User: The target is a nuclear transport factor 2 family protein from Actinomycetota.

Target sequence: MSTRETVDRFLDALGRLEEHEEVDPLVELFADDVRVDTATATDALRGSDGARKLWQEDRELFRSVSSEFRNQVVEGDVAILEWQRTAEGQDGGDLSHPGVTVLEVDGDRIARFAVYFDAARLHVRKPG

Starting minibinder: SKSFFGMTPEEDVAYLDYILNRIIKKNPDNPKLEETIKLLLKLMFLADGEDKERKIGGVTITVKKEDVQ

The two are predicted to dock like this:
Amino acid sequence: MSTRETVDRFLDALGRLEEHEEVDPLVELFADDVRVDTATATDALRGSDGARKLWQEDRELFRSVSSEFRNQVVEGDVAILEWQRTAEGQDGGDLSHPGVTVLEVDGDRIARFAVYFDAARLHVRKPG
Amino acid sequence: SKSFFGMTPEEDVAYLDYILNRIIKKNPDNPKLEETIKLLLKLMFLADGEDKERKIGGVTITVKKEDVQ
């Protein structure tokens, strides 16, 4: 499976997570020893179980969410994906923000996944 | 102390330098790639609060503090 094909499966699986809250198809694309770096984690997460928790927790932030991928560059075993995410938070606030994902493929699985975005754009209403 | 993305600043730079050198060398004169890289560097700048300049594959990319809004 080419890197391009793996990226296409990732985009499809992400869409299923966003629209139907189905996390398994996305997690299945990640290597058992994947490293994930994201703006919402204090340390890199490792392994498919860490990836599952991350994706579930991220999806749970939003009542609805949709990602538009505006540029995709695939070279060898690496991809750079530019996107805009539009979402409605559980508290009803709307948000829209850009980001960039860098991923590396090993065989037919994602082995490294780094997500860059401004986490301050994820406005969380404090209780009280 | 850790960077905004759970890496040290040195680890962020090393990883991106490795990735960007591979991609830029194979995709010279690609305006969409240049715009995506500028966005990536802007997002890193939010983590560091400093102006960023990078020379990768003969391309100089500059992100200033005022460009991050």

Expert: All structures and outcomes here are computed predictions, with no experiment to confirm them.

User: Does F4→G in the binder improve binding, or is it a liability?

Expert: Neither; it's predicted to be neutral. The loop residue F4 rests against target A39, while glycine only grazes target T38, A41 and T42. The ring appears dispensable, but the parent sequence stays unchanged.

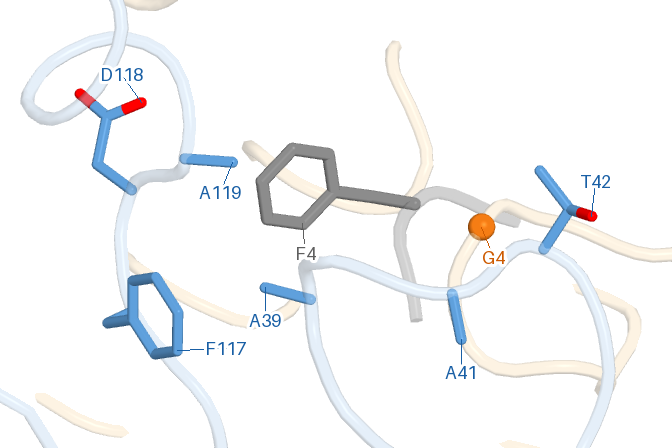
F4→G near target A39, A41 and T42, with the old side chain gray, the new one orange and target residues blue. In every panel, a dashed line is a polar contact in that particular model; some don't hold up in repeat predictions, and the text doesn't count them.

User: Does D12→H reduce affinity for the target?

Expert: No, predicted affinity holds steady. In helix 1, aspartate hardly reaches target Y116, whereas histidine lies against it and forms a hydrogen bond. Binder F5 also gains contacts with target R35, D37 and A114. These additions bring no clear benefit, and the mutation is set aside.

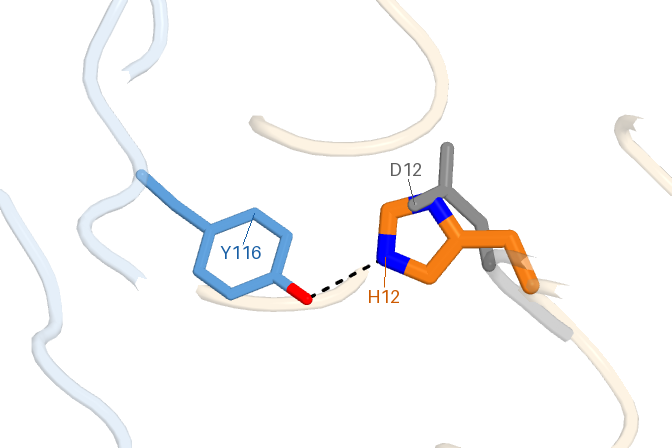
D12→H beside target Y116.

User: L43→F: keep or toss, binding-wise?

Expert: Either; modelled binding is about the same, so leucine stays. From helix 2, it meets target G99, Y116 and F117. Phenylalanine retains those and adds target P98 and D118, suggesting room for a larger hydrophobe but little reward.

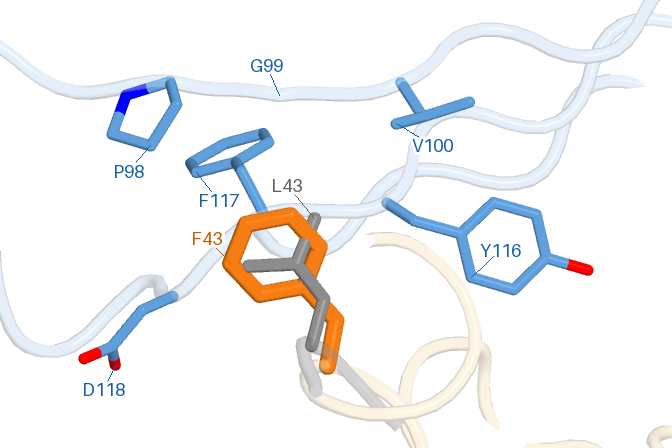
L43→F among target P98, G99, Y116, F117 and D118.

User: Should D12→H/I23→V/K26→N go into the affinity-maturation round?

Expert: Yes; it's predicted to boost binding and becomes the parent sequence. H12 again hydrogen-bonds to target Y116. Further along helix 1, the smaller V23 keeps target I80 but gives up V78, and N26 adds a hydrogen bond to target E75, which lysine only leaned against. Since D12→H alone is neutral, the gain probably needs at least one of the other mutations, though neither is isolated.

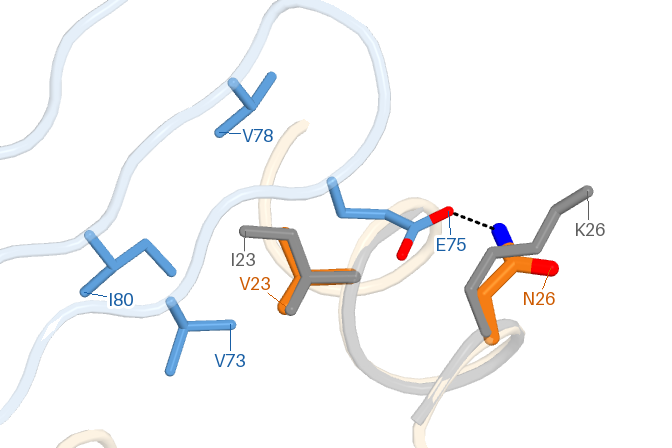
I23→V and K26→N near target E75, V78 and I80.

User: Is the L40→M mutant worse at binding than the parent sequence?

Expert: Yes, it's predicted to be worse, so L40 stays. Both side chains reach from helix 2 to target V100 and Y116, so the contacts don't explain the drop. Flexible methionine may fill this hydrophobic spot less snugly.

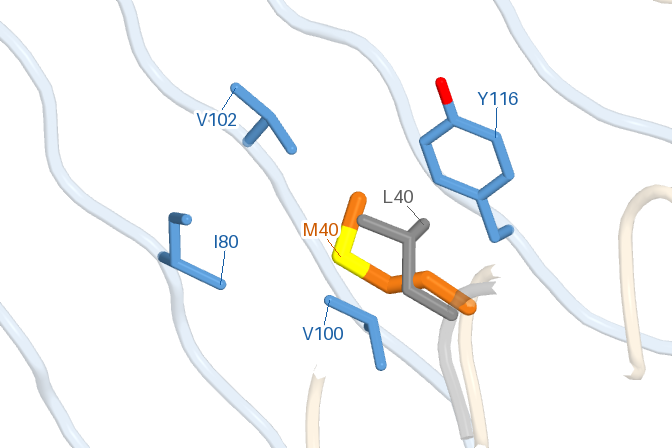
L40→M beside target V100 and Y116.

User: Would Y18→F be preferred over the parent sequence for engaging the target?

Expert: No; neither is predicted to bind better, and Y18 remains. This helix 1 tyrosine only brushes target E104, and phenylalanine makes no lasting contact. Binder L16 picks up target Y116, but the lost hydroxyl seems to matter little.

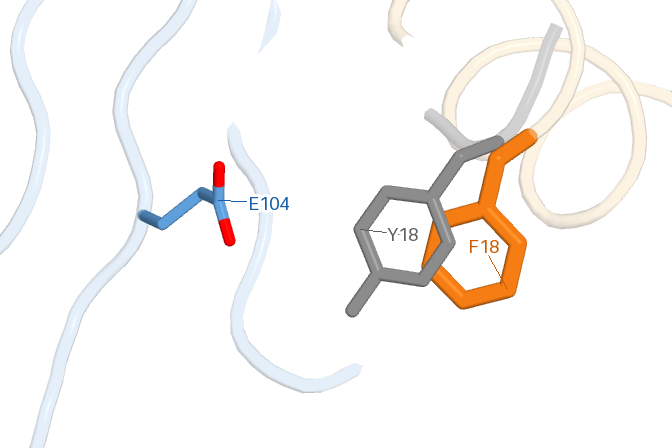
Y18→F near target E104.

User: Does F5→Y/Y15→W/N26→D improve binding, or is it a liability?

Expert: It's a major predicted liability and is dropped. In the parent sequence, F5 touches target D37, T38, A114 and Y116, Y15 meets target R112, and N26 hydrogen-bonds to target E75. The mutant has no reliable bound position to compare. Aspartate might repel E75, or the enlarged aromatics might fit poorly, but no single cause can be assigned.

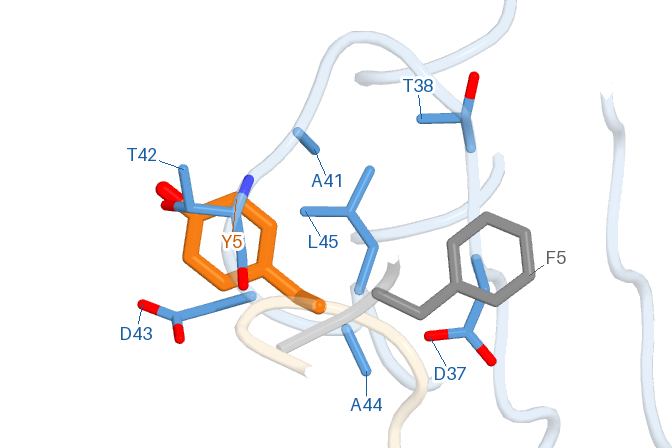
F5→Y, overlaid on the parent sequence's pose, near target D37, T38 and T42.

User: Does N27→L/D29→N/L33→R reduce affinity?

Expert: Yes, predicted affinity falls sharply, and the mutant is discarded. In the loop between the helices, N27 hydrogen-bonds to target E75, while D29 has no consistent partner. L33, in helix 2, covers target V73. The mutant can't be placed with confidence. Losing the hydrogen bond or putting a charge against valine could each be responsible.

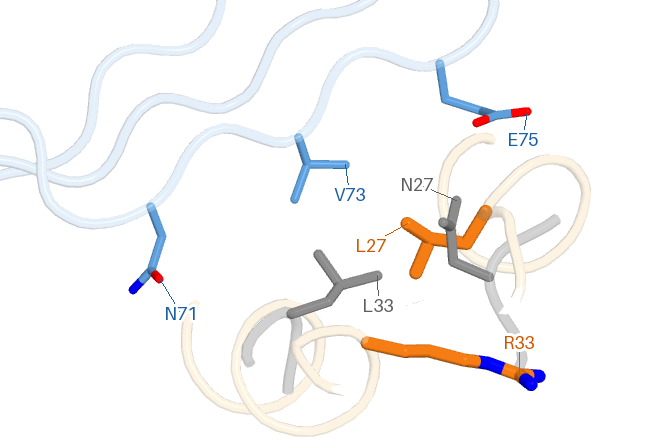
N27→L and L33→R near target N71, V73 and E75.

User: F4→G on the current parent sequence: keep or toss?

Expert: Keep; predicted binding improves, and it joins the parent sequence. Glycine gives up the contact with target A39, but binder F5 takes it over, and binder L16 and M44 gain target Y116. Removing the ring may let these residues settle closer. The same mutation is neutral in the starting design, so its value seems to depend on the surrounding sequence.

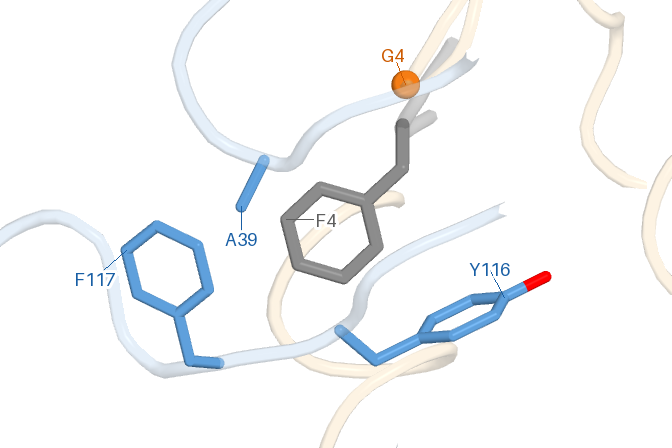
F4→G near target A39, Y116 and F117.

User: Should L43→V go into the affinity-maturation round?

Expert: No; it's predicted to undermine binding badly. Valine still touches target Y116 and F117 but loses G99. Elsewhere, some contacts form, but hydrogen bonds from binder F5 to target R35 and binder K32 to target R70 disappear. Since phenylalanine is tolerated, this position probably needs more reach than valine offers.

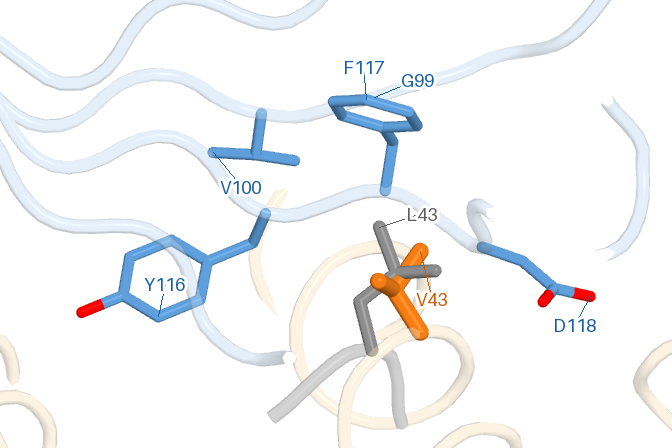
L43→V among target G99, Y116 and F117.

User: Is the L20→A mutant worse at binding than the parent sequence?

Expert: Yes, it's computed to be worse, so L20 stays. This helix 1 leucine only skims target I80, and alanine loses even that. Nearby, binder Y15 replaces I19 against target E104. Such small changes hardly explain the result; leucine may help brace the binder's helices.

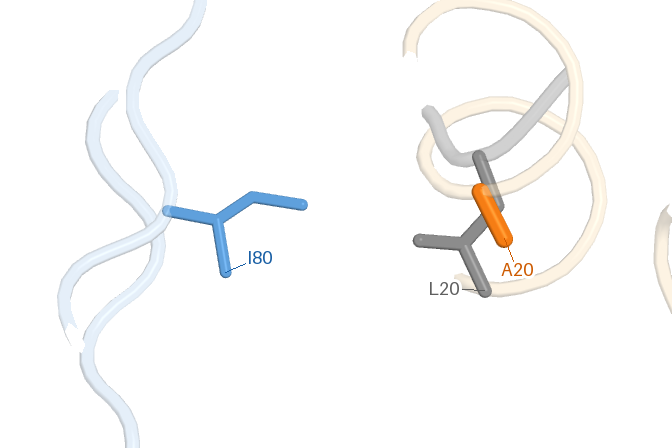
L20→A near target I80.

User: Would A47→L be preferred over the parent sequence?

Expert: Yes, it's predicted to bind better and is carried forward. Alanine makes no lasting target contact from helix 2, whereas leucine reaches target Y116. The binder also shifts: its F5 leaves target R35, D37 and T38, while its M7 meets D37 and its H12 hydrogen-bonds to the T38 backbone. Both the added hydrophobic cover and the repositioning may contribute.

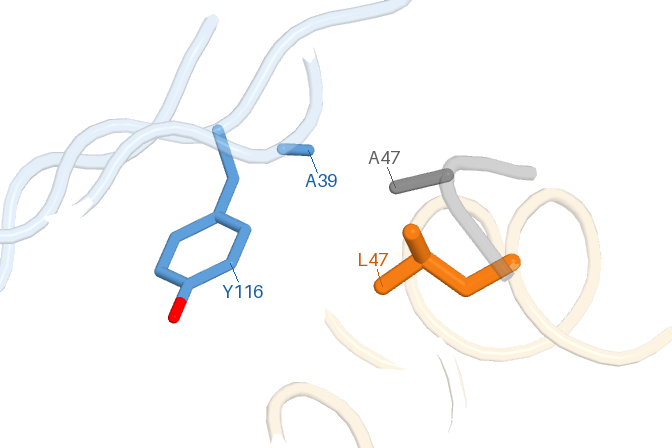
A47→L near target A39 and Y116.

User: Does N26→H/L33→V/L47→Y improve binding, or is it a liability?

Expert: It's a severe liability in the predictions and isn't kept. The mutations alter N26's hydrogen bond to target E75, L33's contact with target V73 and L47's with target Y116. No trustworthy complex emerges. Valine may be too short or tyrosine too bulky, but the effects can't be separated.

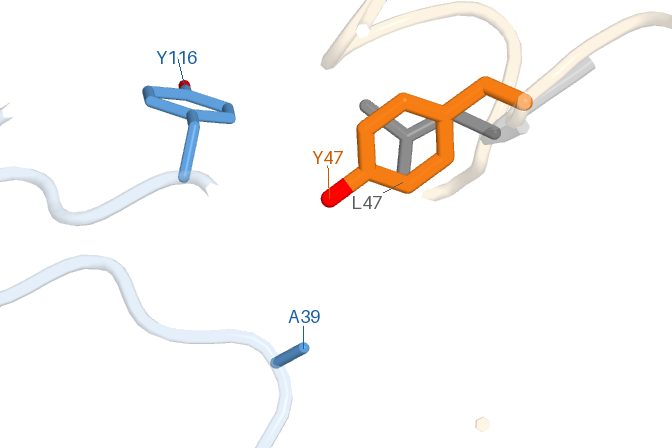
L47→Y near target A39 and Y116.

User: Does T36→I reduce affinity?

Expert: No, predicted affinity rises, and I36 enters the parent sequence. In helix 2, threonine hydrogen-bonds to target N71 and E82. Isoleucine trades those bonds for close contact with target N71, Q72, V73 and I80. Although binder R22 and K32 also lose hydrogen bonds, covering the nonpolar V73 and I80 appears to be worth more.

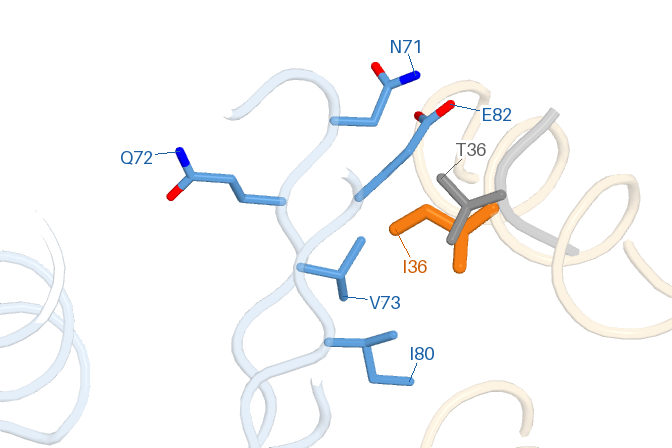
T36→I among target N71, Q72, V73, I80 and E82.

User: I36→L: keep or toss, binding-wise?

Expert: Toss; modelled binding worsens. Leucine touches target I80 and E82 but abandons N71, Q72 and V73. Binder R22 and K32 regain their hydrogen bonds, while binder Y15, I19 and V23 lose contacts. Hydrophobicity alone seems insufficient; isoleucine's branch near the backbone probably suits this surface better.

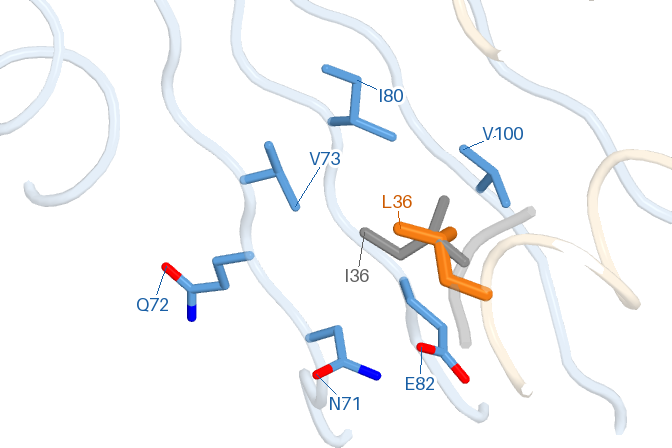
I36→L among target N71, V73, I80 and E82.

User: Should L16→F/R22→K/L43→I go into the affinity-maturation round?

Expert: No; it's expected to weaken binding greatly. F16 keeps target Y116 and adds V102, but K22 loses arginine's salt bridge to target D77 and only grazes E75 and V78. I43 retains target Y116 while losing V100 and F117. That echoes L43→V, hinting that branching near the backbone fits poorly here, though the mutations share the blame in unknown proportions.

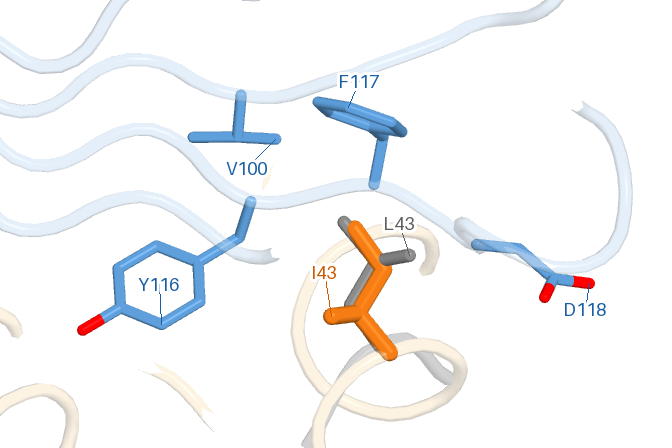
L43→I among target V100, Y116 and F117.

User: Which design comes out best overall?

Expert: The one carrying F4→G/D12→H/I23→V/K26→N/T36→I/A47→L. It has a confidently modelled interface and is predicted to bind far better than the start.

Final sequence: SKSGFGMTPEEHVAYLDYILNRVIKNNPDNPKLEEIIKLLLKLMFLLDGEDKERKIGGVTITVKKEDVQ

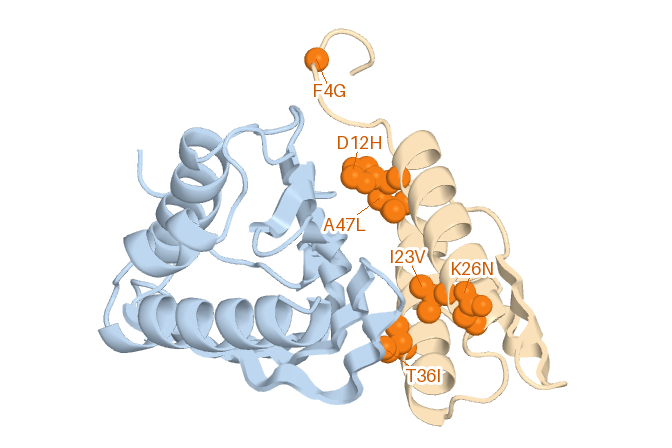
The final complex, with the target pale blue, the binder pale orange and side chains that differ from the start as orange spheres.

User: What does this target want from a binder?

Expert: The predictions favor two helices laying well-fitted hydrophobic side chains across the target's strands. Binder I19, V23, L33 and I36 cover the patch formed by target V73, V78 and I80. Binder L39, L40 and L43 cover target V100, while binder H12, L16, L43 and L47 surround target Y116. Shape matters: the preferred choices are isoleucine at 36, leucine at 40 and 47, and leucine or phenylalanine at 43.

Polar partners line the acidic edge: binder N26 and N27 hydrogen-bond to target E75, binder Y15 does so to target E104, and binder R22 pairs with target D77. Mutants altering these in the final pattern fare badly, though always alongside other mutations, so their individual worth is uncertain.

In the binder, the predictions favor glycine at 4 once helix 1 carries its mutations. They disfavor valine at 43, methionine at 40, leucine in place of I36, and trimming L20 to alanine, even though L20 hardly meets the target.